Design review of a minibinder against an Acetobacter FluMu domain protein

The target was a Mu-like prophage FluMu N-terminal domain-containing protein from Acetobacter, possibly a single domain of it. Its site consisted of exposed strands with a hydrophobic patch, bordered by short helical stretches and loops bearing charged residues.

Target sequence: MATPPKKPEIDPALEDAKKAFEGSVAVTSNGHDCVVRPGEIIVICRDPGFRRAGIEHKAMKVYKPGELKKHQLETLRTEPKLEIIEVG

Starting 90-residue binder: RVITLRFEGLPIEIRLPDDDDLSPAELRRHMRFRIRRPDGTVVRVTAAASAKLLFESIAAALGMSPEERRRLMRGQVVRVGDLEVENARQ

Predicted complex (target, then binder):
């Protein structure tokens, strides 16, 4: 691994935060900003309050691995009011 | 509407039509793209949109040549820098 630029001391919490963002995608939409990490899914809804797959959707929400059941995700992928970005 | 993805130091602006700009057929049609990054991770985008609008938005954001755009429209994998872009099937 290439080391980061030399500093007098590397803060372990900062290094852990950098590792947590590796592979992440920053997403901006509807006046909102989110970071989506590997394994996560962001659902973007053009009509906040719209219900689908048992969920009342917000303008933008990031789901952690496992939060969406497989059948929920399949349903959401077919919904015209939603955009789905999966980082895997 | 615009969805901006930032990765690999590259902002990708995906332009999506407003509800009023989509026909009923387009609202039922979902387009899916897969972008594979050099580290092997994959970003999948699923949206209701006309194929033309969505492909043109992604192609413009990535600076694709006319030949690269034709290949993408034909369903081929297009390499742009270190990224591979494909029209993904459901």
């Amino acid at each position: 691994m290439a080391t980061p630029p030399k500093k007098p001391e590397i803060d372990p919490a900062l290094e852990d935060a950098k590792k947590a963002f590796e592979g992440s995608v920053a997403v901006t939409s509807n006046g909102h900003d989110c970071v989506v990490r590997p394994g996560e899914i962001i659902v973007i809804c053009r009509d906040p309050g719209f219900r689908r797959a048992g969920i009342e959707h917000k303008a933008m929400k990031v789901y952690k691995p496992g939060e969406l059941k497989k059948h929920q995700l399949e349903t959401l992928r077919t919904e015209p009011k939603l955009e789905i970005i999966e980082v895997g | 509407r615009v969805i901006t993805l930032r990765f690999e130091g590259l902002p990708i602006e995906i332009r999506l039509p407003d509800d009023d700009d989509l026909s009923p057929a387009e609202l039922r049609r979902h387009m899916r793209f897969r972008i594979r990054r050099p580290d092997g991770t994959v970003v999948r985008v699923t949206a209701a949109a006309s194929a033309k609008l969505l492909f043109e938005s992604i192609a413009a954001a990535l600076g694709m040549s006319p030949e690269e755009r034709r290949r993408l429209m034909r369903g081929q994998v297009v390499r742009v820098g270190d990224l591979e872009v494909e029209n993904a099937r459901q």

All structures and outcomes here were computed rather than measured, and real binding may differ.

In the starting model, the binder's first strand paired with the backbone of target A26 and T28, and its fourth strand with target I84, E86 and G88. Binder I3, L5, F7 and V45 covered the patch formed by target V25, V27, I44 and I85. Salt bridges joined binder R1 to target E83 and binder D19 to target R46. Each candidate was made by swapping residues in the running best, initially this design.

With T4Q and T46Y applied, predicted binding was reduced. Both strand positions kept their backbone hydrogen bonds, to target T28 and I84 respectively. Where threonine 46 had rested against target R77, tyrosine also reached I84 and E86. The broader contact did not explain the loss, and neither swap was kept.

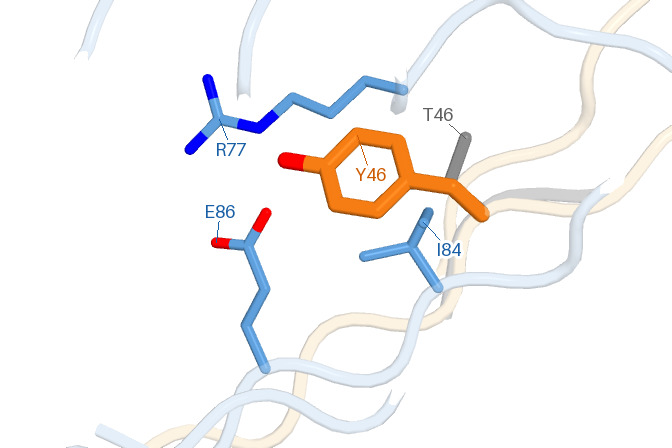
T46Y beside target R77, I84 and E86, with the old side chain gray, the new one orange and target residues blue. These views use one predicted model apiece and draw its polar contacts as dashes; the text goes by what most predictions agree on, which may be fewer bonds.

When L5G and R44S were introduced, modelled binding was greatly weakened. Binder L5 had covered target V25 and V27, and R44 had paired with the backbone of target E86; afterwards the binder could not be placed reliably. Glycine may have both stripped hydrophobic cover and loosened the first strand, though its effect was not isolated.

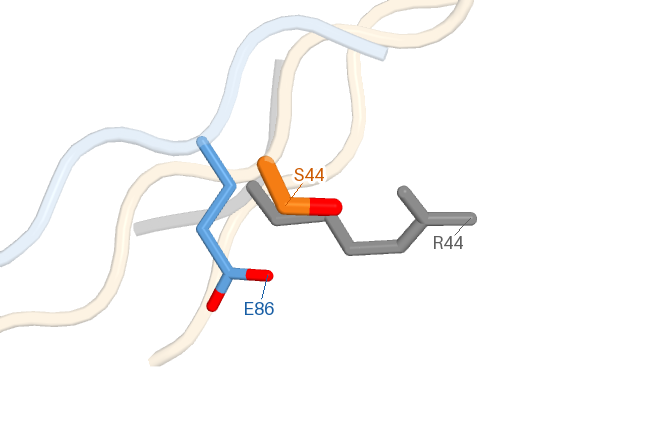
R44S beside target E86.

Predicted binding strength for the L16M variant was far lower than for the running best. L16, on the binder's second strand, had lain against target E83, and methionine left no dependable docking arrangement. Since both side chains are hydrophobic, leucine's branched shape probably mattered.

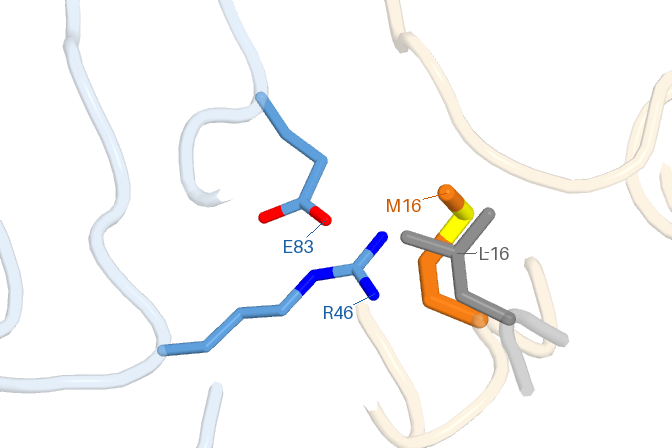
L16M near target R46 and E83.

With R1K and L16F applied, binding was expected to fall sharply. Binder R1 had bridged to target E83 while lying against the like-charged R46, and binder L16 had also touched E83. The new complex was too uncertain to read. A shorter cation or a bulkier ring could each have disturbed this corner.

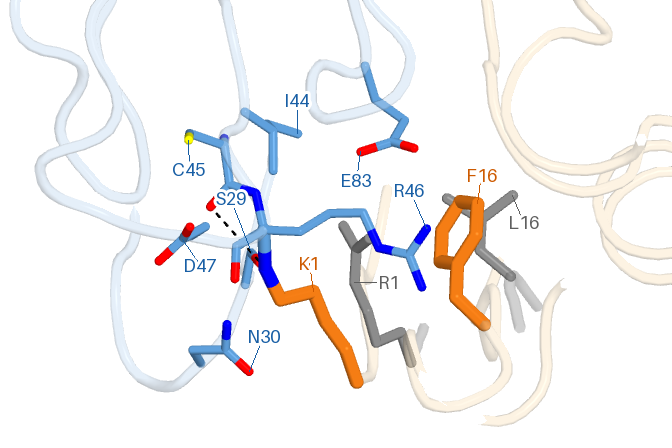
R1K and L16F among target residues including I44, R46 and E83.

When H30R and V80F were introduced, computed binding was much weaker, and the binder's position became unclear. Its loop residue H30 had sat against target T78, E79 and P80, hydrogen bonding to the backbone there. Binder V80, on the fifth strand, had no lasting target contact, so any harm from phenylalanine was presumably indirect.

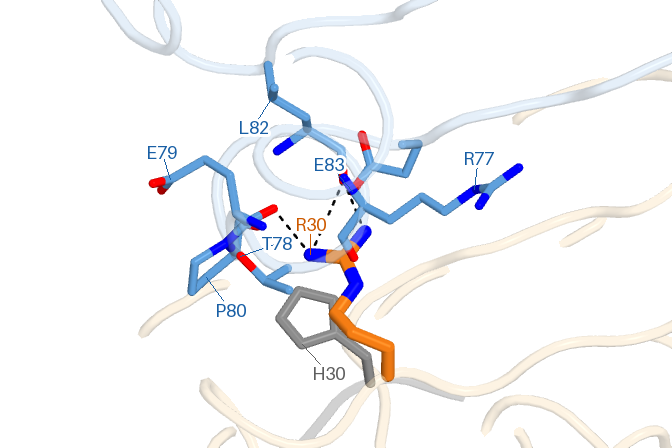
H30R beside target R77, T78, E79 and P80.

The R6V and V45W variant was predicted to bind far less strongly than the running best, and gave no trustworthy complex. Binder R6 had paired with the backbone of target A26, while V45 had met target I85. Tryptophan may have been too large for that space, but either swap could have been responsible.

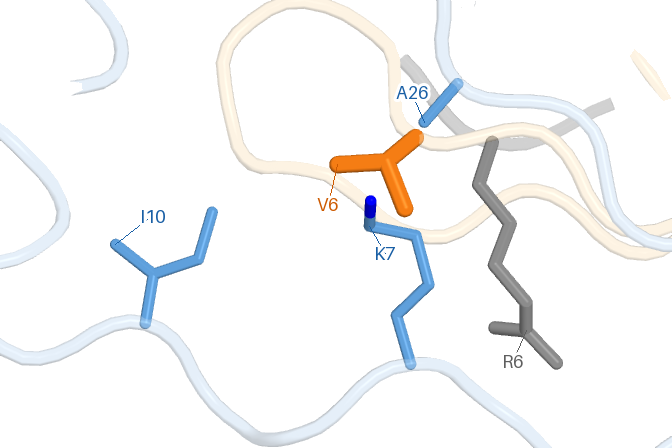
R6V near target K7, I10 and A26.

With E8D applied, predicted binding was greatly enhanced. Neither glutamate nor aspartate held a steady contact with the target from this loop just past the binder's first strand, so direct contacts did not explain the gain. Aspartate often suits tight turns and may have steadied the loop. This candidate became the running best.

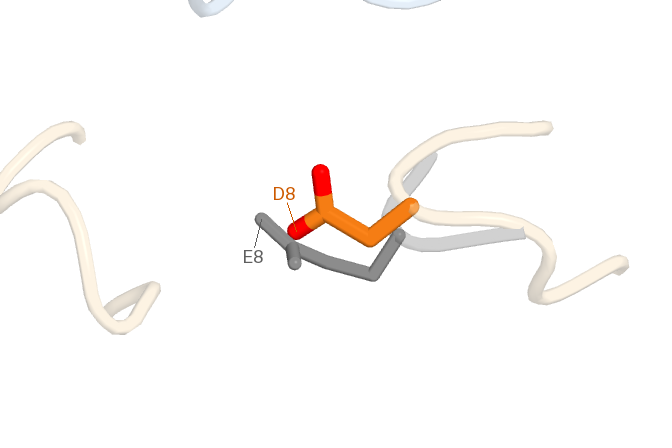
E8D, with no target residue close enough to be drawn.

When I3A and N87D were introduced into that design, modelled binding dropped steeply and no reliable placement remained. Binder I3 had pressed against target I44 and E83, whereas N87, on the sixth strand, had no regular target partner. Lost packing at position 3 was the more direct explanation, though unproven.

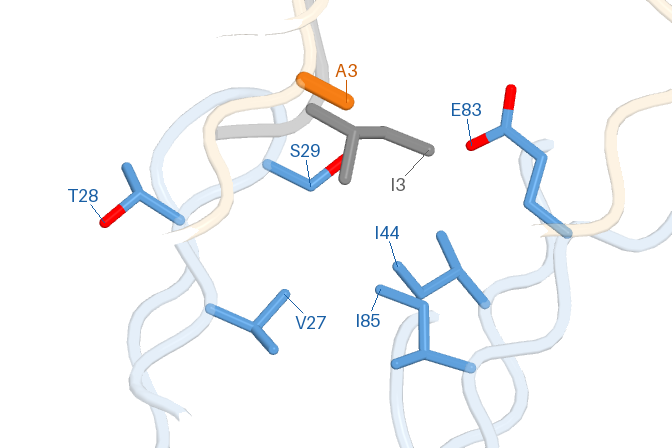
I3A among target residues including V27, I44, E83 and I85.

Computed binding strength for the R44W and T46W variant was lower than for the running best. The fourth strand kept its backbone pairing. Binder W44 added packing against target E86, and W46 spread from target R77 to I84 and E86, hydrogen bonding to the latter. Elsewhere, binder R6 lost a hydrogen bond to target T28. Extra aromatic surface again brought no net benefit.

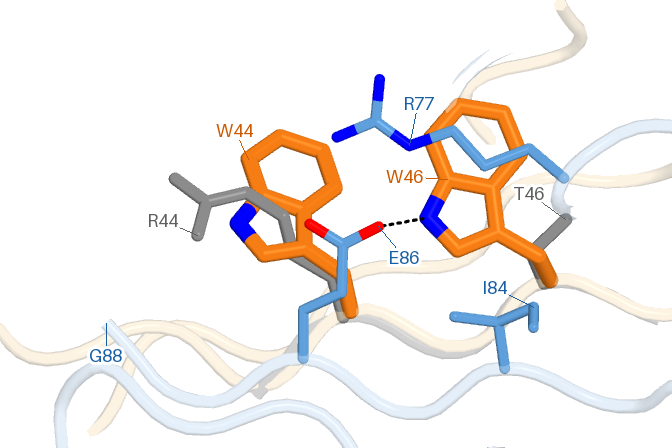
T46W and R44W beside target R77, I84, E86 and G88.

With L16G and Q76E applied, expected binding was much reduced, and the complex could not be modelled with confidence. Glycine removed the side chain that had met target E83, while binder Q76 was a loop residue without persistent target contact. The result fitted a need for leucine at 16, although the added charge could have contributed.

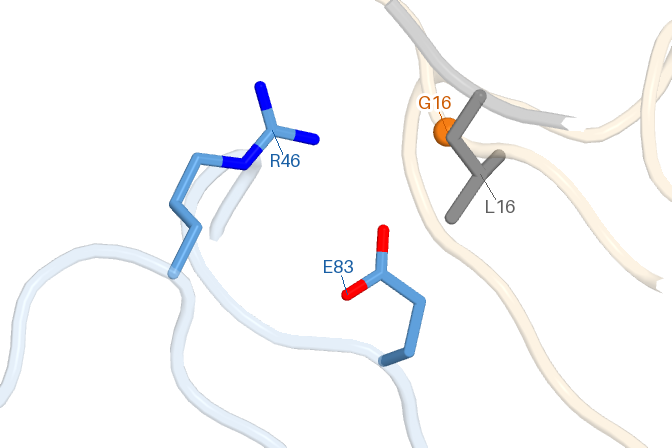
L16G near target R46 and E83.

When I3V and V42S were introduced, predicted binding was greatly weakened. Binder V3 still reached target I44 but no longer E83, and S42 kept the backbone bond to target G88. Binder H30 lost its packing against target T78 and P80, and binder R6 its bond to target T28. New contacts with target G23, V25 and A26 suggested that the binder had shifted to a poorer fit.

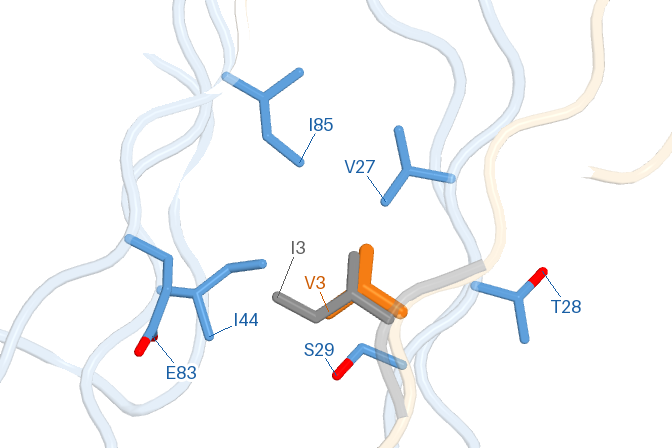
I3V among target residues including V27, I44, E83 and I85.

Modelled binding strength for the F7W and A47G variant was far below the running best, with no credible docked arrangement. Binder F7 had covered target V25, and A47 had only grazed target L82 and E83. The larger ring may have fitted badly, or glycine may have slackened the fourth strand.

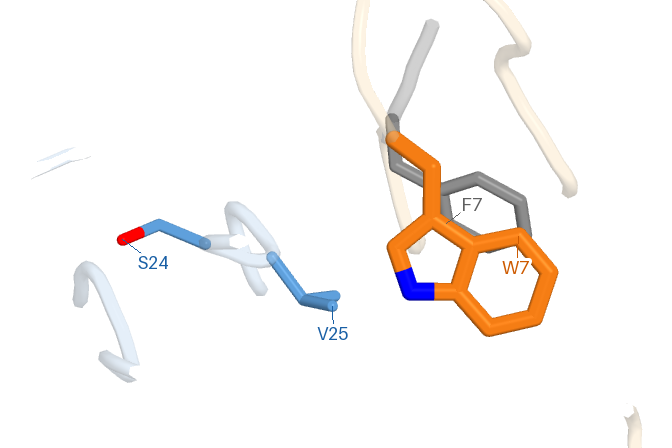
F7W beside target S24 and V25.

With R37K and A47G applied, computed binding fell a long way. R37, on the binder's third strand, had lain against target G23 and hydrogen bonded to its backbone; lysine merely brushed G23 and S24. Position 47 stayed marginal, and new contacts from binder T41 and V43 to target G23 and V25 did not compensate. Arginine's reach may have mattered, but A47G was also a suspect.

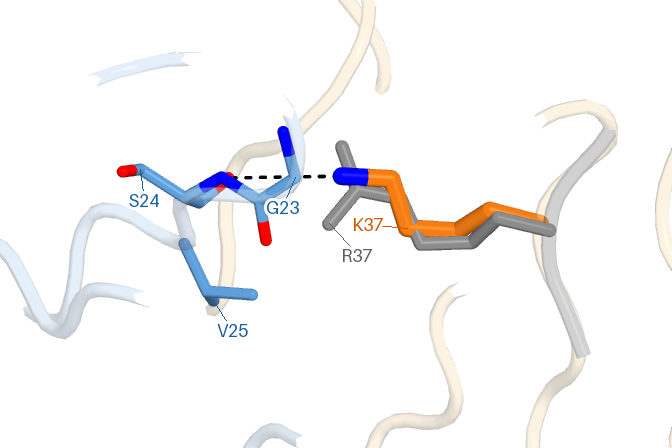
R37K beside target G23, S24 and V25.

When V45I and T46Q were introduced, predicted binding was essentially unchanged. Binder I45 touched target I85 more lightly than valine had, while Q46 added a hydrogen bond to the backbone of target R77. Binder D19 gained packing against target R46, but binder R6 lost its bond to target T28 and binder H30 its contact with target P80. Gains and losses apparently cancelled, and the swaps were not kept.

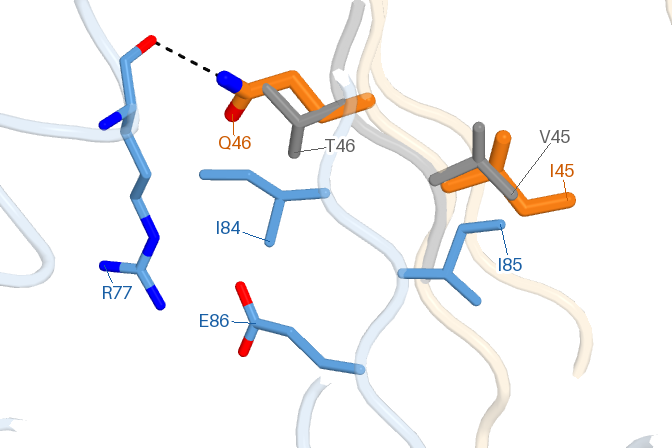
T46Q and V45I beside target R77, I84, I85 and E86.

Expected binding strength for the H30M and D39N variant was higher than for the running best. Methionine gave up histidine's hydrogen bond to the backbone of target T78 but still lay across T78, E79 and P80. In another binder loop, D39 had hardly reached target G23, whereas N39 bonded to the backbone of target E22. Binder D19 also gained packing against target R46. Replacing a negative charge with a hydrogen bond donor near E22 plausibly helped, though neither swap was tested alone. Both joined E8D in the running best.

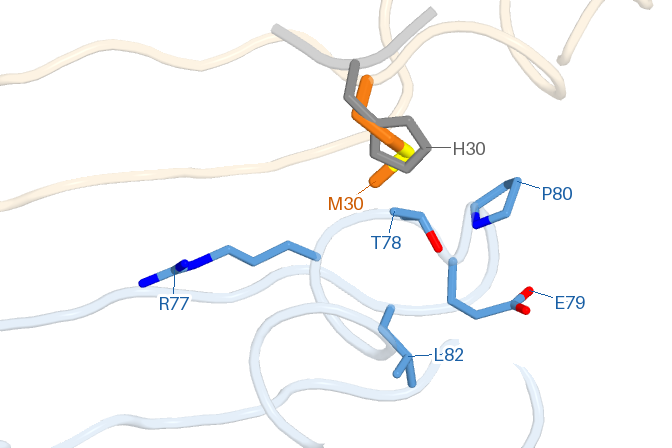
H30M beside target R77, T78, E79, P80 and L82.

With M30F and N39S applied, modelled binding was reduced. Phenylalanine met the same target residues as methionine, but the shorter serine lost the bond to target E22. Binder R37 also lost its bond to the backbone of target S24, and A47 its packing against target E83. This fitted a useful role for asparagine, without clearing phenylalanine.

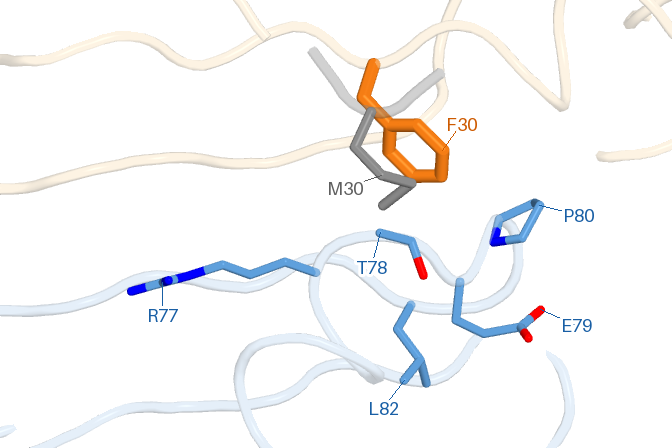
M30F beside target R77, T78, E79, P80 and L82.

When L22I and R37V were introduced, predicted binding was severely weakened. Binder loop position 22 only skimmed target R46 before and after. Valine lost arginine's hydrogen bonds to the backbone of target E22, G23 and S24, and binder N39 let go of E22 too. The loss of this polar network was the likely cause.

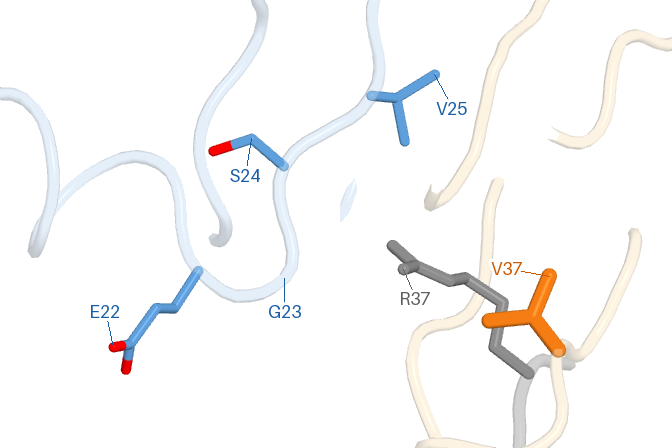
R37V near target E22, G23, S24 and V25.

The best design overall carried E8D, H30M and D39N. It was predicted to bind far better than the starting design, with a confidently modelled interface.

Final sequence: RVITLRFDGLPIEIRLPDDDDLSPAELRRMMRFRIRRPNGTVVRVTAAASAKLLFESIAAALGMSPEERRRLMRGQVVRVGDLEVENARQ

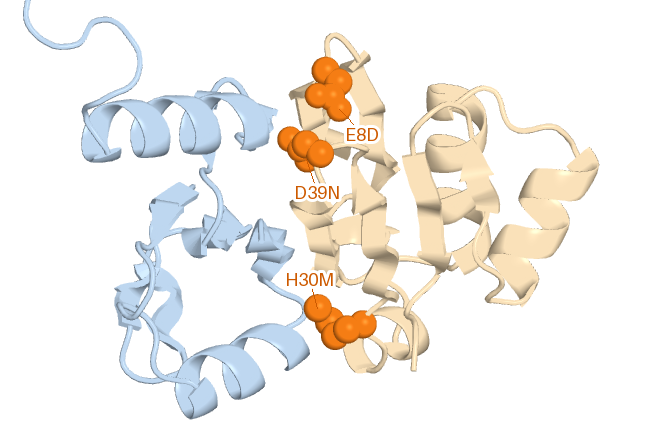
The final complex, with the target pale blue, the binder pale orange and the side chains from E8D, H30M and D39N as orange spheres.

The predictions favored a binder that paired with the target's strands through the backbone at positions 4, 6, 42, 44 and 46, and covered the hydrophobic patch with I3, L5, F7 and a modest aliphatic residue at 45. Around target R46 and E83, they favored keeping binder R1, D19 and especially L16, where even methionine was very costly. At the rim, the preferred combination was methionine at 30 against target T78 to P80, with arginine at 37 and asparagine at 39 bonding to the target backbone from E22 to S24. Aspartate at binder position 8 gave the only gain traceable to a single swap, despite lacking a steady target contact.

The predictions disfavored candidates that trimmed binder I3 or L5, put glycine into strands, replaced R37, or placed larger aromatics at 7 or 44 to 46. Those warnings rested on paired swaps, but together they suggested that this target rewarded well-fitted side chains and hydrogen bonds to its backbone more than added bulk.